A minibinder against a halobacterial cupin domain

An arginine, set on a strand close to a patch of nonpolar side chains, was the most distinctive residue of this site. It belonged to the target, a cupin domain-containing protein from Halobacteria, and faced a minibinder of 72 residues. All structures and binding effects described here were computed, and none was tested by experiment.

Target sequence: MGTNTSSLGNFSRRTVLKAGAAASGAIALSASATADDEDETDVDEPDGFEVTVVAEHAPFPDEVAATFDVTYDDAEDPITVNLEDASTVVLAEAVWEEGARSGWHRHPGMSIVRMLEGEIDHTMEDDCVSRTYEAGDAWIDPGHIHKADSEDGAVASVTFLGIPDGEPATEWVEPVDC

Starting binder sequence: GKEYEYTELLSPKVEATLKYRDSDDPEKLARRLSKAQFLAEQAKEVLESKNKAKEVTVRIEDNVEVTVRKIQ

The two are predicted to dock like this:
């Protein structure tokens, strides 16, 4: 029995790209700016920040645990990310309008972010240090509670790793008091 | 199982060292090695950017590890 699902799959690549690249601003994933409205008065809602899925992938049939240690020039201790299941990959585009705020949020997995246009200021609850990333920069976002803001607007390519299938990629939380 | 170590230049500025152990399930090992290669390429892009990262180590389960580092 053949296992060629590309000819029988639910979505073609053209269909996924059209939906994600339509630039309609519509967010199809639970990871988008669709914060949980059940307790909307307490969460740090995004403003001018949208994430659009470009491609969904499930490249591995097995659960695969992974640990990332990232060592920086100006630090002796690595930043460690533990993914209980690094089997999923989601490709997305993040867009900040001028003056945009992502709101404080977290992810159940991590991401690799590549700045394509503009710049953002990224702050993590871990240390409350604001770091500026501009076009040409890339970094690892551990998915801990964080925010990213842009004064002049920005665009980034995002590769999410370890987001559980069928679960939201983003959980908005109350603002962190840095 | 037998252990292997292999170092390769990914670019003029970045090298990677792959370590892995033989497995009773060679197809599963092959998939983990493929994942390690994919993640090493992602780490290479981070390390070649303007940020200050100098090394990324990815451990997949208990039997595959890849370390990607800048060549100073």
């Amino acid at each position: 029995m053949g296992t060629n699902t590309s000819s029988l799959g639910n979505f073609s690549r053209r269909t996924v790209l059209k939906a994600g690249a339509a630039a309609s601003g519509a967010i199809a994933l639970s990871a988008s700016a669709t914060a949980d409205d059940e307790d909307e008065t307490d969460v740090d809602e995004p403003d001018g920040f949208e994430v659009t899925v470009v491609a969904e992938h499930a490249p591995f049939p097995d659960e695969v645990a992974a640990t990332f240690d990232v060592t920086y020039d100006d630090a002796e201790d690595p930043i460690t990310v533990n993914l209980e299941d690094a089997s999923t990959v989601v490709l997305a585009e993040a867009v900040w309008e001028e003056g945009a705020r992502s709101g404080w949020h977290r992810h159940p997995g991590m991401s690799i972010v590549r700045m394509l246009e503009g710049e953002i200021d990224h702050t993590m609850e871990d240390d409350c240090v604001s770091r500026t990333y501009e076009a040409g920069d890339a970094w690892i976002d551990p998915g801990h509670i964080h925010k990213a803001d842009s004064e002049d607007g920005a665009v980034a390519s995002v590769t999410f790793l370890g987001i559980p299938d069928g679960e939201p990629a983003t959980e908005w939380v109350e603002p962190v008091d840095c | 199982g037998k252990e292997y170590e292999y170092t390769e230049l990914l670019s003029p500025k970045v090298e990677a060292t792959l370590k892995y152990r033989d497995s009773d399930d060679p197809e599963k090992l092959a998939r983990r090695l493929s994942k390690a290669q994919f993640l090493a390429e992602q780490a290479k892009e981070v390390l070649e950017s303007k940020n200050k990262a100098k090394e990324v180590t990815v451990r997949i389960e208990d039997n595959v590890e890849v370390t990607v580092r800048k060549i100073q």

In the starting model, the target's arginine, R114, met Q42 and E45 on the binder's first helix. The same helix lay across target residues F60, F68, I112, W139 and L161. The loop after it touched the target at E134, D137 and A138, and the binder's third strand paired through backbone hydrogen bonds with the target strand carrying T67, D69 and T71. Each new design was made from the best design so far, initially the starting one, and compared with it.

Design 1. With A to V at position 53, predicted binding was about maintained. In the binder's loop, A53 had rested on target Y72, and valine reached V70 as well. However, binder S49 and K50 lost packing against target A138 and D137, respectively, which may have offset the gain. The mutation was not kept.

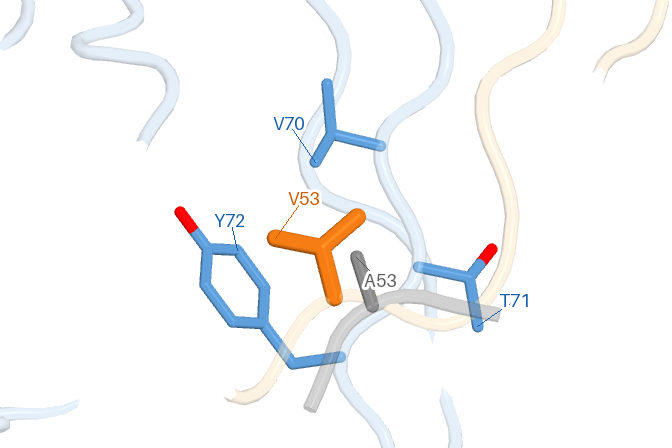
A to V at position 53 beside target V70, T71 and Y72, with the old side chain gray, the new one orange and target residues blue. These views use one predicted model apiece and draw its polar contacts as dashes; the text follows the consensus of the predictions, so the two can differ.

Design 2. K to V at position 54 was computed to be roughly equivalent to the starting design. This residue of the binder's third strand kept its backbone hydrogen bond to target T71 and its packing on T71 and D73, losing only Y72. Strand pairing runs through the main chain, which probably explained the tolerance. K54 stayed.

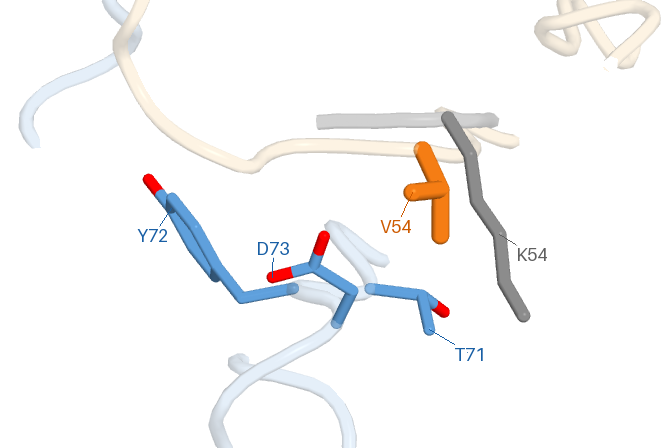
K to V at position 54, with target T71, Y72 and D73.

Design 3. The variant with F to W at position 38 and E to Q at position 55 was predicted to bind more strongly. On the helix, F38 had only grazed target V89 and L161, whereas the larger indole settled against L161, a contact that binder L39 gave up. On the strand, Q55 kept the backbone bond to target T71 and removed a negative charge near an acidic surface. Either mutation could have helped, and both were carried forward.

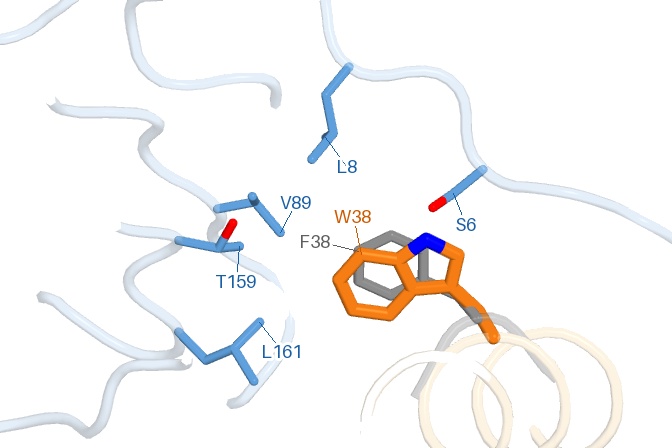
F to W at position 38, with target residues including V89, T159 and L161.

Design 4. Taken together, K to N at position 52 and V to L at position 58 appeared neutral for modeled binding. In the loop, N52 retained the backbone bond to target D73 and packing on R131, exchanging Y133 for Y72. On the strand, leucine lay against target F68 as valine had. Binder K54 gained a hydrogen bond to the backbone of target A75, but the interface was otherwise much the same. Neither mutation was retained.

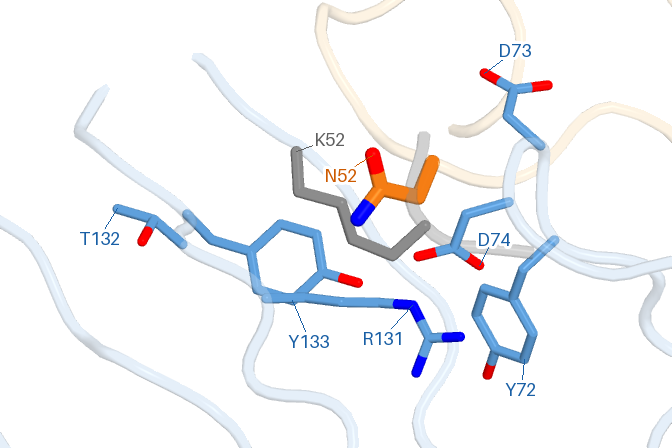
K to N at position 52, with target residues including Y72, D73, R131 and Y133.

Design 5. With Q to N at position 42, predicted binding was reduced. Both amides packed on target I112 and hydrogen-bonded to R114, so the contacts alone did not explain the loss. Asparagine is one methylene shorter and may have reached those partners from the helix with poorer geometry. Q42 remained.

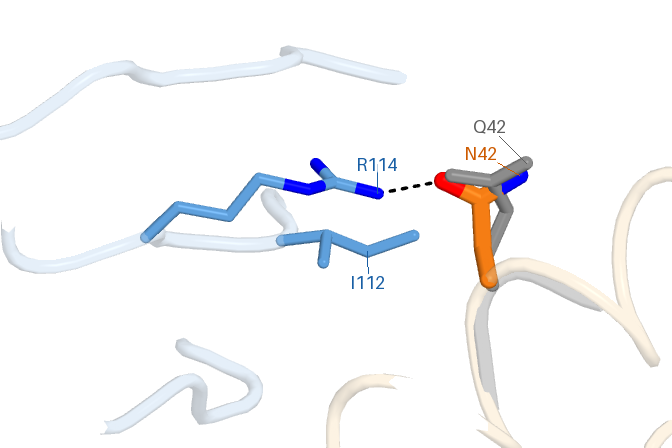
Q to N at position 42, with target I112 and R114.

Design 6. S to D at position 49 and R to N at position 59 gave far weaker computed binding than the best design so far. Binder S49 had packed on target D137 and A138 and hydrogen-bonded to the A138 backbone; aspartate held no lasting contact, perhaps being repelled by D137. N59 preserved the strand pairing with target T67 but lost packing there and the salt bridge to D69. Binder E45 also stopped packing on target R114. The damage could not be assigned to one mutation, and both were dropped.

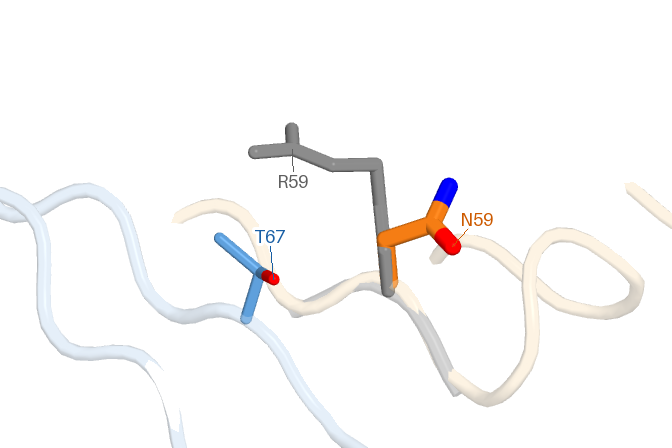
R to N at position 59 near target T67, with the old binder laid onto the new pose.

Design 7. For Q to N at position 37 with V to W at position 46, predicted binding was much weaker. Binder V46 had fitted against target A138, W139 and I140. Tryptophan lost W139 and the pose shifted, breaking the hydrogen bond from binder Q42 to target R114, among other contacts. N37 touched target F11, where glutamine had had no stable partner. Crowding at position 46 was a plausible cause, although the mutations were not separated. The pair was discarded.

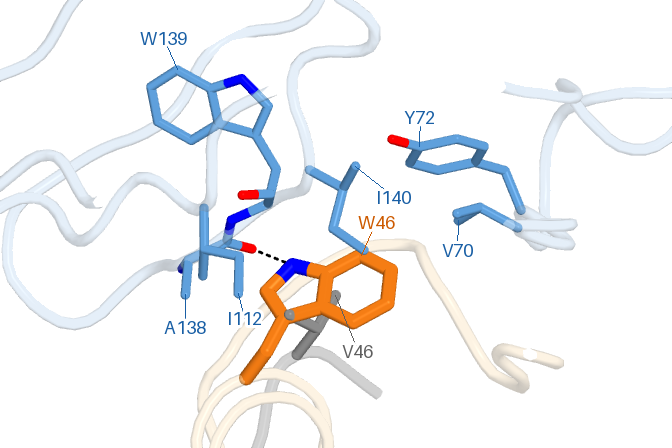
V to W at position 46, with target residues including I112, A138, W139 and I140.

Design 8. Taken on its own, T to I at position 57 appeared to favor binding in the model. Both residues made the same backbone bond to target D69, and no new contact accounted for the gain. Isoleucine keeps the beta branching that suits a strand while replacing a hydroxyl with hydrocarbon, so it may have steadied the paired strand. This became the best design so far.

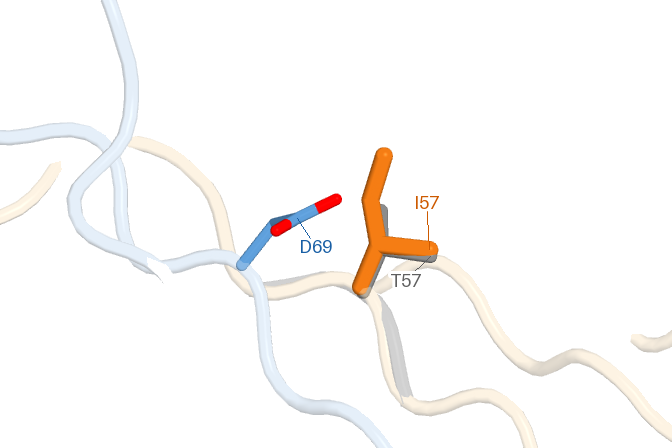
T to I at position 57, with target D69.

Design 9. With S to E at position 49 and E to R at position 61, predicted binding fell sharply. E49 still packed on target D137 and A138, but lost the hydrogen bond to the A138 backbone and placed a carboxylate beside D137. R61 kept the backbone pairing with target A65, traded its other hydrogen bond for one to the E63 backbone, and left V64. Position 49 was a suspect for the second time, again in the company of another mutation. Neither was kept.

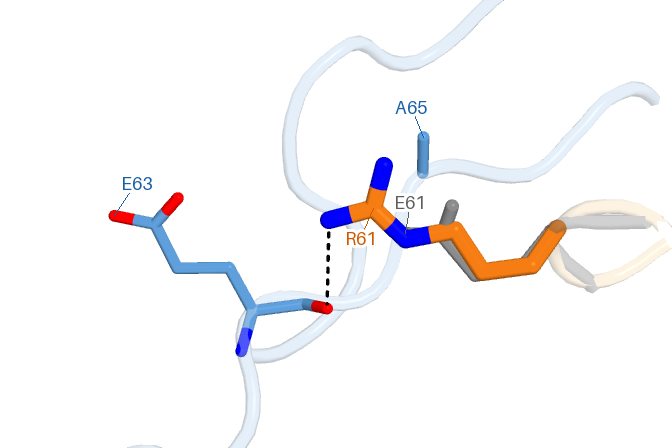
E to R at position 61 near target E63 and A65, with the old binder laid onto the new pose.

Design 10. E to A at position 45 and K to R at position 50 were computed to be about equivalent to the best design so far. Alanine gave up the salt bridge to target R114 and only brushed R114 and A138, while R50 preserved the salt bridge to target E134. The R114 ion pair therefore seemed dispensable here, possibly because exposed ion pairs repay little more than the cost of shedding water. The design was not adopted.

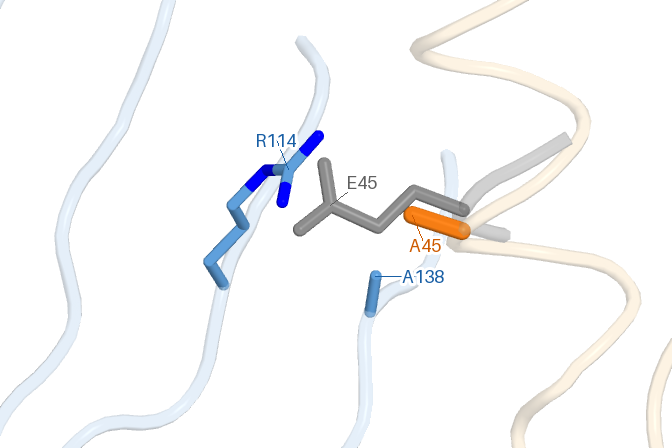
E to A at position 45, with target R114 and A138.

Design 11. The variant with K to L at position 50 and I to V at position 60 was expected to bind far more weakly. Leucine could not replace the salt bridge to target E134 and found no steady partner. At the end of the binder's strand, the shorter V60 hardly reached target V64, on which I60 had packed. Binder K35 also moved from target V64 to A86. Lost charge pairing, looser packing or both may have been responsible, and both mutations were set aside.

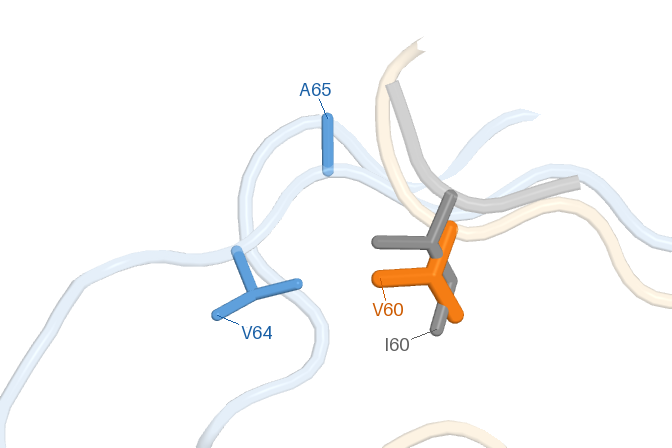
I to V at position 60 near target V64 and A65, with the old binder laid onto the new pose.

Design 12. Taken alone, S to W at position 49 appeared to disfavor modeled binding strongly. The indole spread over target R114, G136, D137 and A138, but the hydrogen bond to the A138 backbone disappeared. The pose shifted, bringing other binder residues against target L8 and F11. The wider contact apparently could not replace the fit of a small hydroxyl-bearing residue, and S49 stayed.

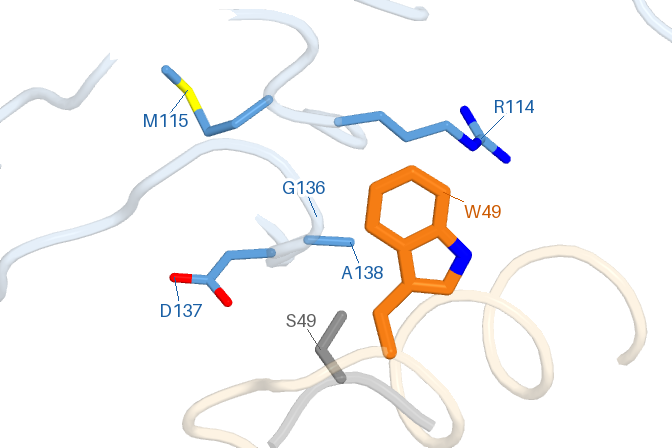
S to W at position 49 near target R114, G136, D137 and A138, with the old binder laid onto the new pose.

Design 13. With E to Q at position 45 and K to L at position 52, predicted binding was reduced. Q45 made a hydrogen bond to target R114 in place of the salt bridge and packing. L52 kept the backbone pairing with target D73 and lay on R131 and Y133, but lost a salt bridge to D137 that K52 made in the best design so far. Both positions had tolerated uncharged residues earlier, so charge loss alone was an incomplete explanation. The pair was not retained.

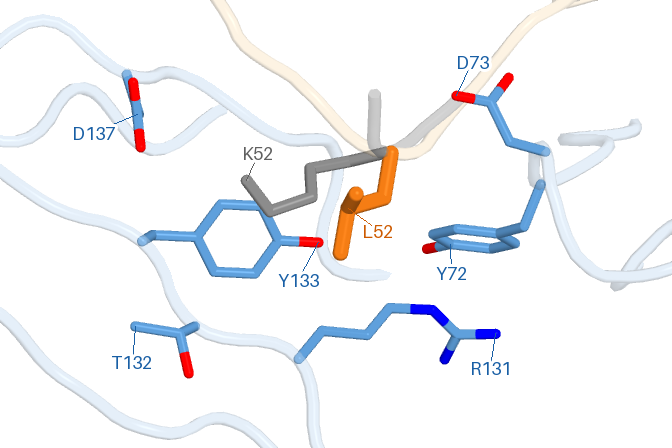
K to L at position 52, with target residues including D73, R131, Y133 and D137.

Design 14. S to V at position 49 gave weaker computed binding than the best design so far. Valine packed on target D137 and A138 as serine had, but lacked a hydroxyl for the A138 backbone. Binder E45 and K54 also lost contacts with target R114 and D73, respectively. Aspartate, glutamate, tryptophan and valine had each forfeited the serine's hydrogen bond, which suggested that it mattered more than the packing. Serine was kept.

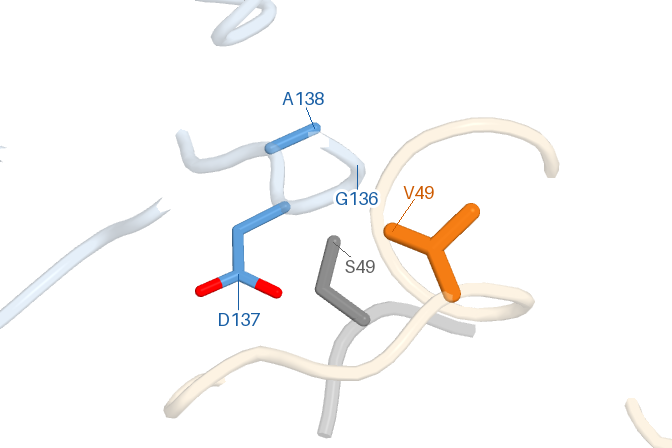
S to V at position 49, with target G136, D137 and A138.

Design 15. For I to W at position 60, predicted binding was far weaker. Tryptophan still touched target V64, but binder K35 lost its packing there, as did binder E45 on target R114. The bulky ring may have disturbed the seating of the neighboring helix. With the earlier valine design, this hinted at a close size requirement, and I60 remained.

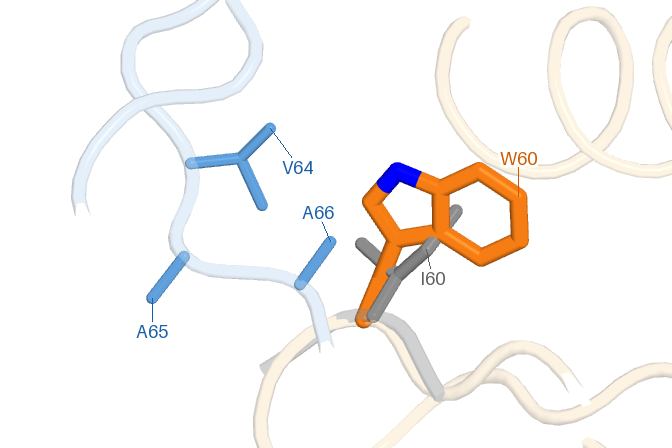
I to W at position 60, with target V64, A65 and A66.

Design 16. Taken together, K to L at position 35 and A to L at position 43 appeared to favor modeled binding. K35 had packed on target V64, and leucine covered both V64 and F60. L43 reached target I140, where alanine had made no lasting contact. Some contacts lapsed, including binder I60 on target V64, but the added nonpolar surface plausibly outweighed them. The two mutations were carried forward, their separate shares unknown.

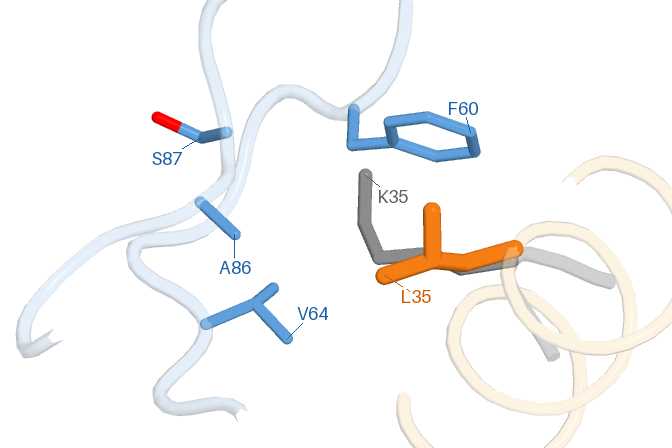
K to L at position 35, with target F60, V64, A86 and S87.

Design 17. With W to F at position 38, predicted binding was reduced. The smaller ring packed on target F60 and no longer on L161. This reversal isolated one mutation of design 3 and supported a contribution from the tryptophan, probably through its reach to L161. W38 was retained.

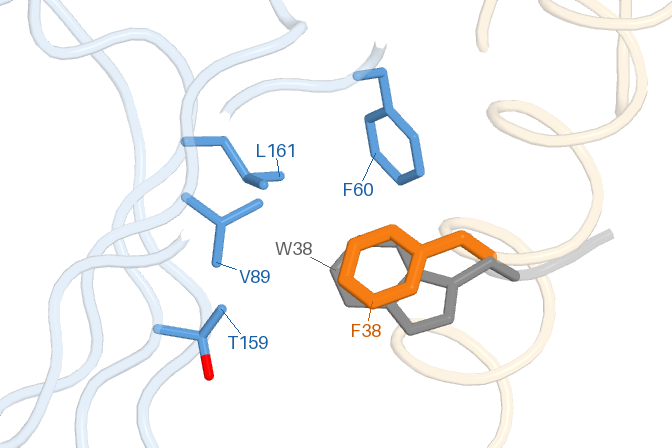
W to F at position 38, with target F60, V89, T159 and L161.

Design 16 was the best overall, with a confidently modeled interface and predicted binding far better than at the start. It carried K to L at position 35, F to W at position 38, A to L at position 43, E to Q at position 55 and T to I at position 57.

Final binder sequence: GKEYEYTELLSPKVEATLKYRDSDDPEKLARRLSLAQWLAEQLKEVLESKNKAKQVIVRIEDNVEVTVRKIQ

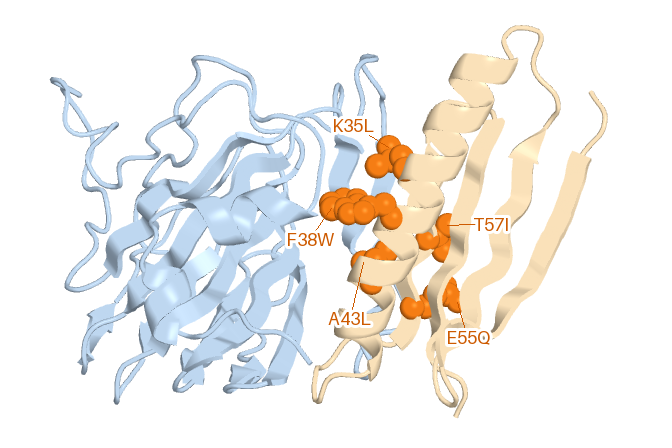
The whole final complex, with the target pale blue, the binder pale orange and side chains that differ from the start as orange spheres.

The predictions favored a binder that paired a strand with the target from A65 to D73 and laid a nonpolar helix face beside it. On that face they favored tryptophan at position 38 against target L161 and, as a pair, leucines at 35 and 43 against F60, V64 and I140. Binder L39 and V58 covered target F68, while compact V46 sat on A138, W139 and I140. Isoleucine was preferred at strand positions 57 and 60.

Among polar residues, the models most clearly favored serine at binder position 49, bonded to the backbone of target A138, and glutamine at 42, reaching target R114. Positive side chains at 50 and 59, facing target E134 and D69, seemed worth keeping, though they were removed only alongside other mutations. Positions 53 and 54 tolerated valine, and the salt bridge from 45 appeared optional. The predictions argued against replacing S49, shortening the side chains at 38 or 42, and placing tryptophan at 60 or, less certainly, at 46.